Researcher: Which surface of the target does this antibody Fv cover?

Modeller: A patch of strands, neighbouring loops and a bit of helix on peptide methionine sulfoxide reductase from Actinomycetes. The structures and binding effects are all computed, not measured, and may be mistaken.

Researcher: The target sequence is: MDQEATEAARLFARVPLGHSTVRYAGRTWSLTRSEQVGGRSQKVWAEERGGTAVVSANLYSPGDGADRFRPCEMPAAVVLDFLAGWEPT

The starting Fv is: VH: QVQLVQSGAEVKKPGASVKVSCKASGYTFTDHFINWMRQAPGQGLEWMGWIDPEFGITTYADKFQGRVTFTLDTSISTAYMELSRLRSDDTAVYYCARKNQDDSALDYWGQGTLVTVSS VL: DVVMTQSPLSLPVTLGQPASISCRSSQSLDIMPGYTFLHWYLQKPGQSPQLLIYLVSNRASGVPDRFSGSGSGTDFTLKISRVEAEDVGVYYCMQSLGLRSTFGQGTKLEIK

The two are predicted to dock like this:
Amino acid sequence: MDQEATEAARLFARVPLGHSTVRYAGRTWSLTRSEQVGGRSQKVWAEERGGTAVVSANLYSPGDGADRFRPCEMPAAVVLDFLAGWEPT
Amino acid sequence: QVQLVQSGAEVKKPGASVKVSCKASGYTFTDHFINWMRQAPGQGLEWMGWIDPEFGITTYADKFQGRVTFTLDTSISTAYMELSRLRSDDTAVYYCARKNQDDSALDYWGQGTLVTVSS
Amino acid sequence: DVVMTQSPLSLPVTLGQPASISCRSSQSLDIMPGYTFLHWYLQKPGQSPQLLIYLVSNRASGVPDRFSGSGSGTDFTLKISRVEAEDVGVYYCMQSLGLRSTFGQGTKLEIK
Repeated sequence: MDQEATEAARLFARVPLGHSTVRYAGRTWSLTRSEQVGGRSQKVWAEERGGTAVVSANLYSPGDGADRFRPCEMPAAVVLDFLAGWEPT
Repeated sequence: QVQLVQSGAEVKKPGASVKVSCKASGYTFTDHFINWMRQAPGQGLEWMGWIDPEFGITTYADKFQGRVTFTLDTSISTAYMELSRLRSDDTAVYYCARKNQDDSALDYWGQGTLVTVSS
Repeated sequence: DVVMTQSPLSLPVTLGQPASISCRSSQSLDIMPGYTFLHWYLQKPGQSPQLLIYLVSNRASGVPDRFSGSGSGTDFTLKISRVEAEDVGVYYCMQSLGLRSTFGQGTKLEIK
């Protein structure tokens, strides 16, 4: 649990703020990282180009406790594998 | 035991709104998204959207965008679906279901709420 | 949105015989390595839908082993090795690949 959120935070930090185009699993994806509340709330959103697949999750860093990693309607492993495996174009 | 209990049947006139409740028990309410579906008489299942109970983030199917609103009362582990400007073809059984965060399947369903829209 | 197409839409079956239901998606559901977000539900007469099979081939808790799922890419199959009277109802496939889920039209299984 704590290890998952810690890994998610590390992987979130590798994603450039704003919009990027990346490669993952043999396909091209648009990838966006956004922040709210001074960086305490972050979101990644990836869309498959030429298809409808989406990878999305939030990371909450409240400052007084552990980070909370919240995938958007998908298994945590799906998001973590994407965040670990994408490559810049 | 995980259970989703929905509010009772409603009869509405065209142009009105309806609000269906879905009370969850047997698990941590904020751990799993609540999805909403409907099923018109004799028809198949139609996905309406979901709400994240922890943060109130929503997604609506395009067909319902602008007419449907999902809300929460986390103090009583309850999700709500409100559909406005009702038409006769909104007559359906409305379901809530929990999405399992490990596999994305809808593993527990409410009993359904019949909404009848007639003049 | 991903369109899910089931066949047949009506499936009369002799008690004790096998049954097979097909589900095809308008795009591959194998995009995410290790996960194919395709699920099956059964709605028995007068009841809410219930989860039958998740992630193509995994039986939900309490589901008898006469039910099996298979498939990949865009083509998926639900099989019942020996149909029993309690299996009557409407079967739905569902994809959850993106944030927007979609159901097949349903297959009504009846004992003839």

Numbering runs sequentially along each chain, with no antibody scheme, and binder residues are marked VH or VL. Each variant is compared with the parent sequence, the best design so far. Is VH D31I with VL F37W enhancing, neutral or detrimental for affinity?

Modeller: Detrimental, by prediction. In the parent, VH D31 in CDR-H1 hydrogen-bonds through its backbone to target R70, and VL F37 in CDR-L1 rests against target P75 and V78. The variant cannot be placed reliably on the target, and this pair alone doesn't show which mutation is responsible.

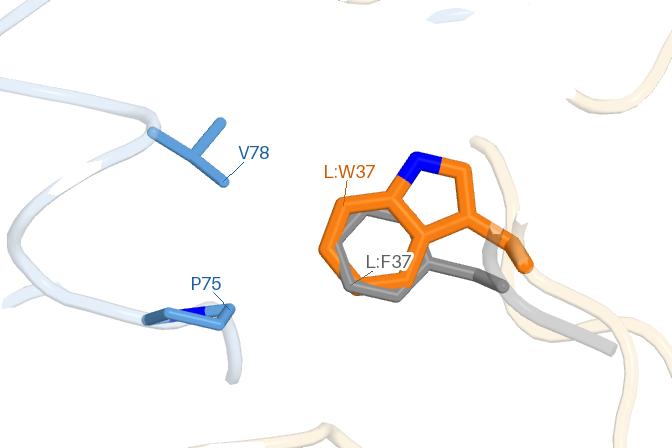
VL F37W beside target P75 and V78, with the old side chain gray, the new one orange and target residues blue. In every panel, a dashed line is a polar contact in that particular model; some don't hold up in repeat predictions, and the text doesn't count them.

Researcher: Any binding benefit from VH D52Y with VH K99R?

Modeller: None, the pair is a large predicted liability. VH D52 in CDR-H2 forms a salt bridge with target R70, and VH K99 in CDR-H3 forms another with target E73. Tyrosine removes the first charge, while arginine keeps the second in a different shape. Either could hurt, and no dependable structure emerges.

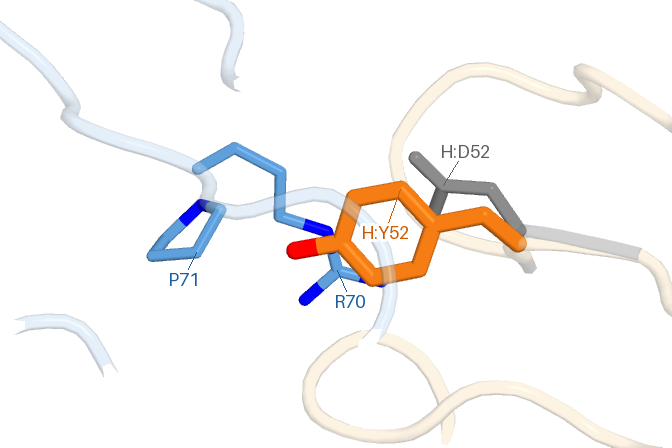
VH D52Y laid onto the parent's pose, with target R70 and P71.

Researcher: What is your verdict on VL M32N: a help, a hindrance or neither?

Modeller: A predicted hindrance. This CDR-L1 methionine lies against target W29, V55 and V78. The variant's placement is uncertain, but a short, polar amide probably suits that greasy patch poorly.

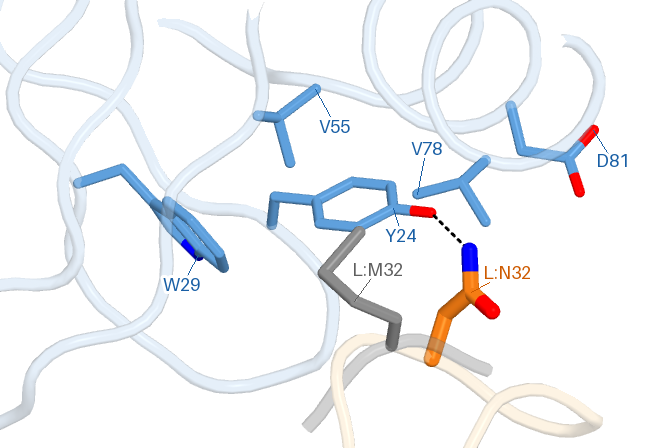
VL M32N among target Y24, W29, V55, V78 and D81.

Researcher: With VL F37W alone, does the binder become less sticky?

Modeller: Yes, it is expected to be far less sticky. Phenylalanine meets target P75 and V78, and the larger indole may not fit there, though its contacts can't be trusted. This mutation could therefore account for the earlier loss alongside VH D31I.

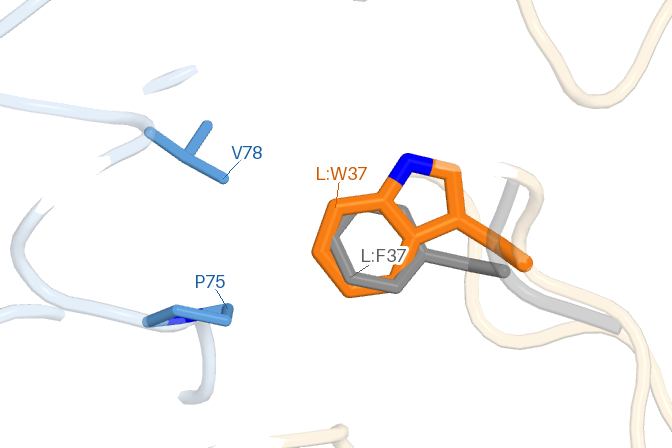
VL F37W next to target P75 and V78.

Researcher: If we swap in VL G98A, does the binder hold on any differently?

Modeller: Yes, it is predicted to lose hold. This CDR-L3 glycine only grazes target T52 and V54, and the variant has no reliable structure, so contacts don't explain the loss. The loop may need glycine's backbone freedom or lack room for a methyl group.

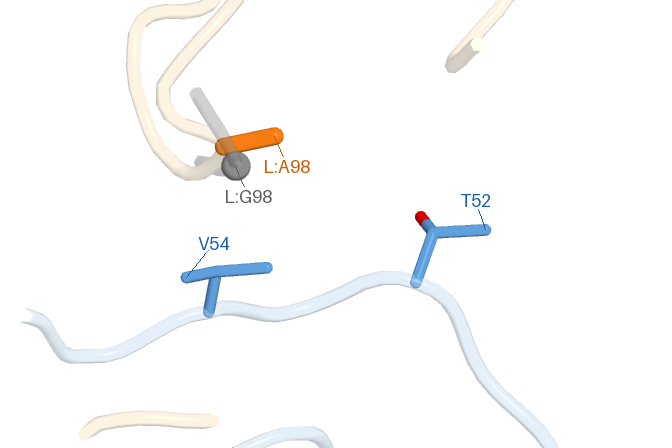
VL G98A near target T52 and V54.

Researcher: How would you classify the effect of VL I31N on affinity?

Modeller: Strongly detrimental, as modelled. The CDR-L1 isoleucine nestles among target R27, W29, E48 and A53. Where asparagine would sit is unclear. Even charged residues have nonpolar stems, so this site likely favors a hydrocarbon over an amide that must shed water.

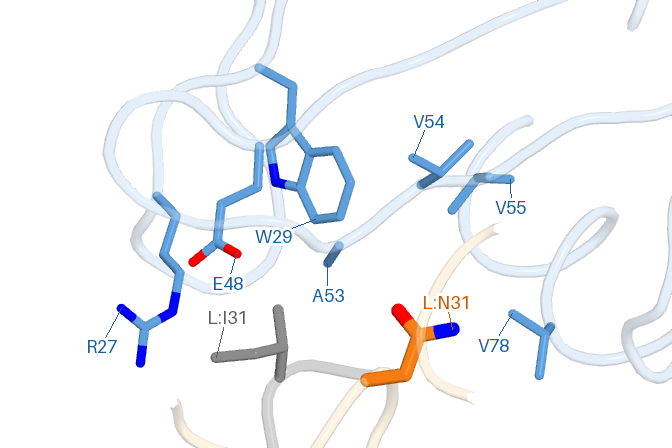
VL I31N laid onto the parent's pose, with target residues including R27, W29, E48 and A53.

Researcher: Does binding gain anything from VH K99Y?

Modeller: Yes, a large predicted benefit, and this becomes the parent sequence. Tyrosine gives up lysine's salt bridge to target E73 but still lies against that residue, and it hydrogen-bonds to the backbone of target E73 and M74. Those bonds may suit the loop better than a charge that is costly to bury.

The surroundings shift too. VH Q101 gains a hydrogen bond to the target M74 backbone, VH S104 meets target P75, and VL M32 reaches target Y24. Meanwhile VH W50 loses its hydrogen bond to target E73, and VL Y35 and VL F37 lose target A77 and V78, respectively.

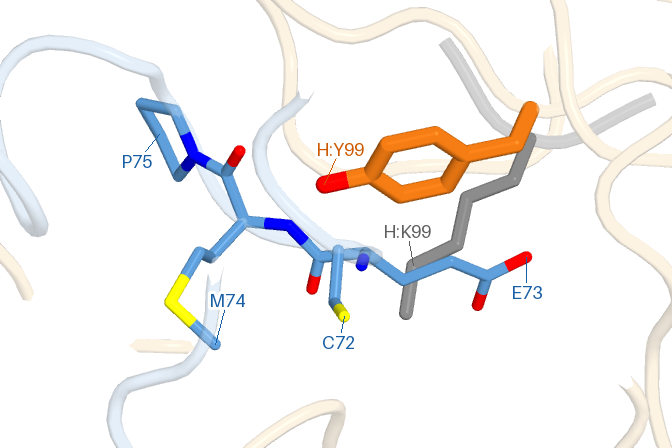
VH K99Y with target C72, E73, M74 and P75.

Researcher: Is VL L99K a help, a hindrance or neither?

Modeller: Neither, really, in the prediction, so the parent stays. The CDR-L3 leucine touches target W45, V54, C72, E73 and M74. Lysine keeps only W45, and VL M32 loses target Y24. The contacts don't explain why that costs so little.

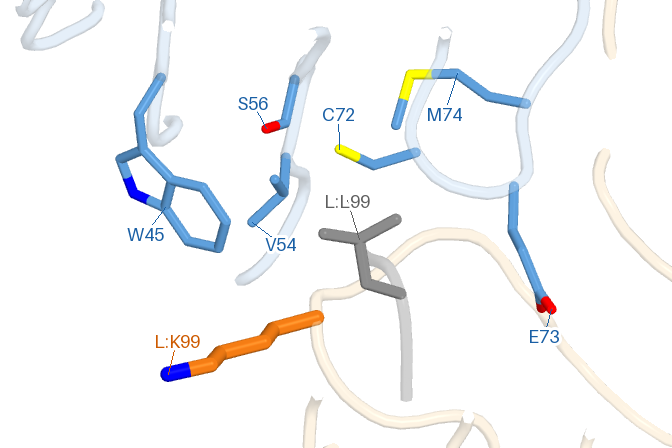
VL L99K with target W45, V54, S56, C72, E73 and M74.

Researcher: Does VH F33Y make the binder less sticky?

Modeller: No, it is modelled as about equally sticky and isn't kept. The CDR-H1 ring stays against target C72 and E73, adding contact with target R70 and a hydrogen bond to the target P71 backbone. That bond may merely repay the cost of taking the hydroxyl out of water.

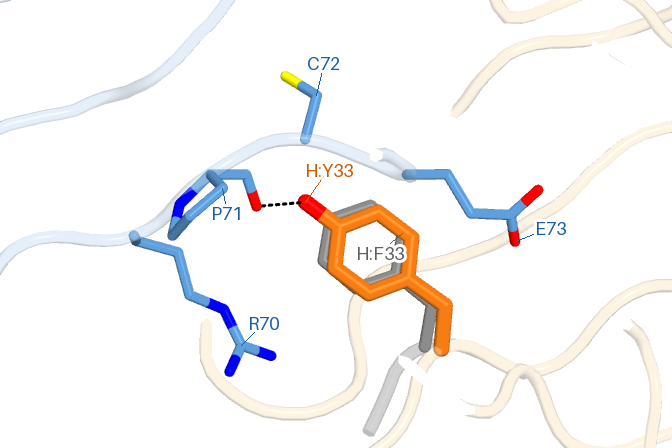
VH F33Y with target R70, P71, C72 and E73.

Researcher: Does VH N35K change how the binder holds on?

Modeller: Yes, its computed hold falls sharply. The CDR-H1 asparagine hydrogen-bonds to target E73. Lysine might seem a natural partner for glutamate, but the variant finds no convincing placement. The longer, charged side chain probably doesn't fit.

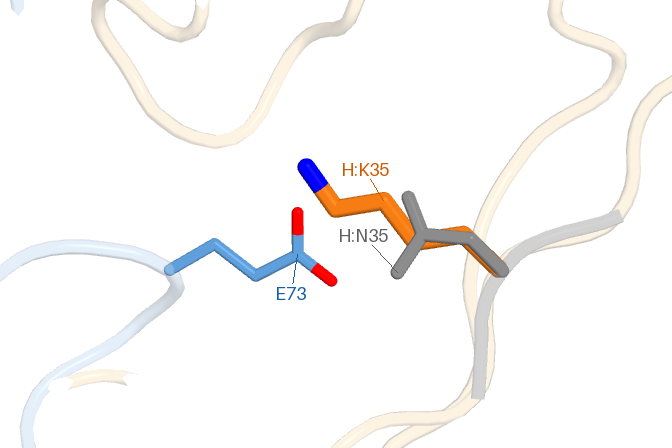
VH N35K laid onto the parent's pose, with target E73.

Researcher: Is VH Q101E with VL L99K enhancing, neutral or detrimental?

Modeller: Enhancing, by prediction, and both mutations enter the parent sequence. In CDR-H3, VH Q101 hydrogen-bonds to the backbone of target M74, whereas glutamate bonds to that of target A76. VL K99 again keeps only target W45, while VH S104 loses target P75 and VL M32 loses target Y24. Since VL L99K alone is neutral, the glutamate plausibly drives the gain, though it may depend on the lysine.

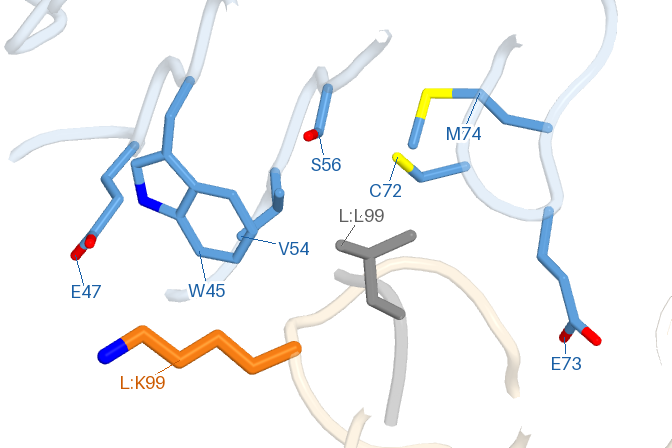
VL L99K with target residues including W45, E47, V54 and E73.

Researcher: Any benefit from VL Y35L?

Modeller: None, it is a severe predicted liability. The CDR-L1 tyrosine covers target P75 and V78. Aromatic faces stack well on proline, which leucine may be unable to match, though the variant's geometry is unresolved.

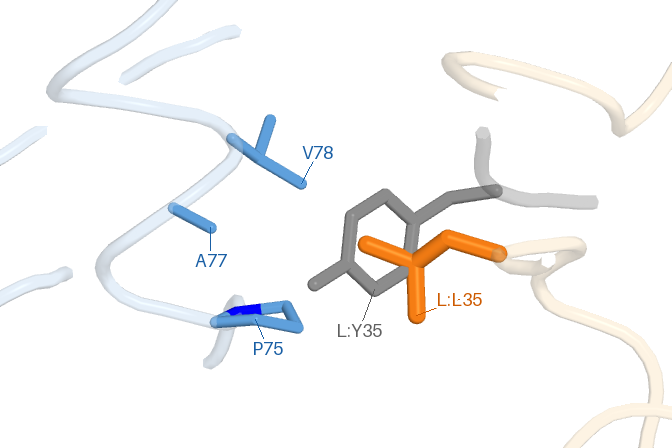
VL Y35L with target P75, A77 and V78.

Researcher: And your verdict on VL M32I?

Modeller: A predicted help, and it is carried forward. Isoleucine keeps methionine's contacts with target W29 and V78 but drops V55, so added contact isn't the explanation. Unlike asparagine it stays hydrophobic, and being less flexible than methionine, it may lose less freedom on binding.

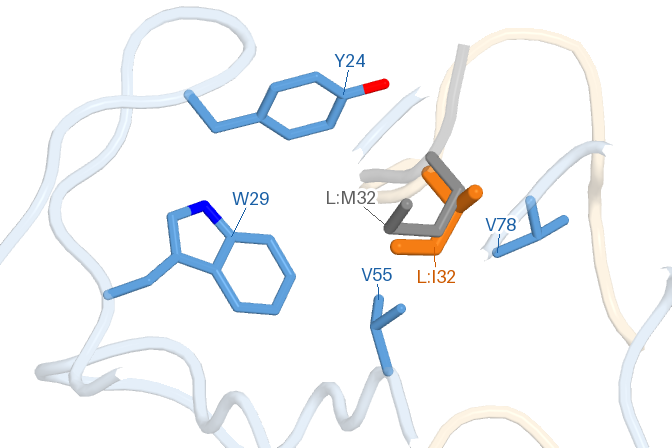
VL M32I with target Y24, W29, V55 and V78.

Researcher: Is the binder less sticky with VL L97D?

Modeller: Yes, far less, as computed. This CDR-L3 leucine leans on target A53 and forms a backbone-to-backbone hydrogen bond with target V54. Aspartate loses both and only brushes target T52 and V54, suggesting that the nonpolar side chain helps seat the backbone. A new contact between VH I57 and target Y60 doesn't compensate.

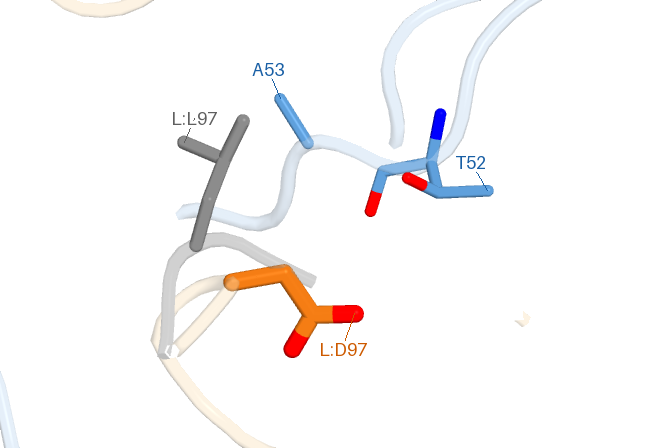
VL L97D with target T52 and A53.

Researcher: If we swap in VH P53W, is the hold any different?

Modeller: Yes, it is predicted to weaken. Both residues at this CDR-H2 position scarcely reach target R70, and VH S104 even regains target P75, so the contacts offer no explanation. Proline may help shape the loop carrying VH D52 and VH E54.

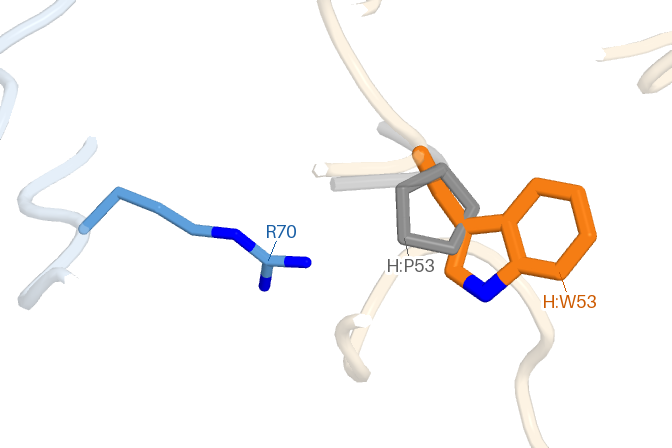
VH P53W near target R70.

Researcher: Which design comes out best overall?

Modeller: The one with VH K99Y, VH Q101E, VL M32I and VL L99K, predicted to bind far better than the start. Its interface is modelled with confidence, although the bond from VH E101 to target A76 no longer appears. Its sequence is: VH: QVQLVQSGAEVKKPGASVKVSCKASGYTFTDHFINWMRQAPGQGLEWMGWIDPEFGITTYADKFQGRVTFTLDTSISTAYMELSRLRSDDTAVYYCARYNEDDSALDYWGQGTLVTVSS VL: DVVMTQSPLSLPVTLGQPASISCRSSQSLDIIPGYTFLHWYLQKPGQSPQLLIYLVSNRASGVPDRFSGSGSGTDFTLKISRVEAEDVGVYYCMQSLGKRSTFGQGTKLEIK

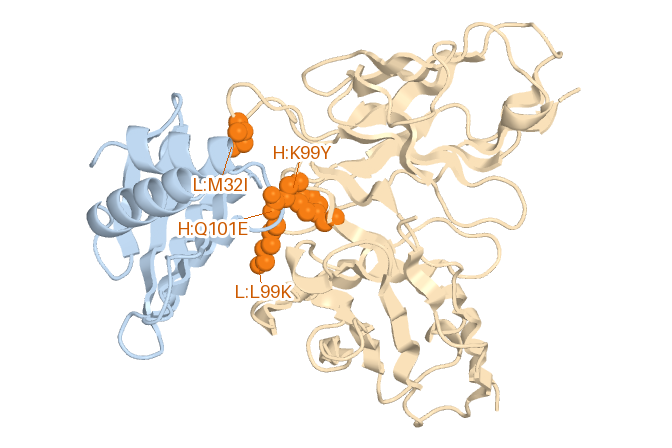
The whole final complex, with the target pale blue, the binder pale orange and side chains that differ from the start as orange spheres.

Researcher: What does this target want from a binder?

Modeller: Around target R68 to M74, the predictions favor acids at VH 52 and 54 facing the arginines, asparagine at VH 35 for target E73, and tyrosine at VH 99 bonding to the loop backbone. Aromatic rings at VH 33, 50 and 55 surround these bonds, with phenylalanine or tyrosine serving at VH 33.

For target W29, A53, P75 and V78, they favor nonpolar contact: isoleucine at VL 31 and 32, leucine at VL 97, tyrosine at VL 35 and phenylalanine at VL 37. VL 99 accepts leucine or lysine, and lysine paired with glutamate at VH 101 is favored. They argue against polar replacements at VL 31, 32 and 97, leucine at VL 35, tryptophan at VL 37, lysine at VH 35, and added bulk at VL G98 or VH P53.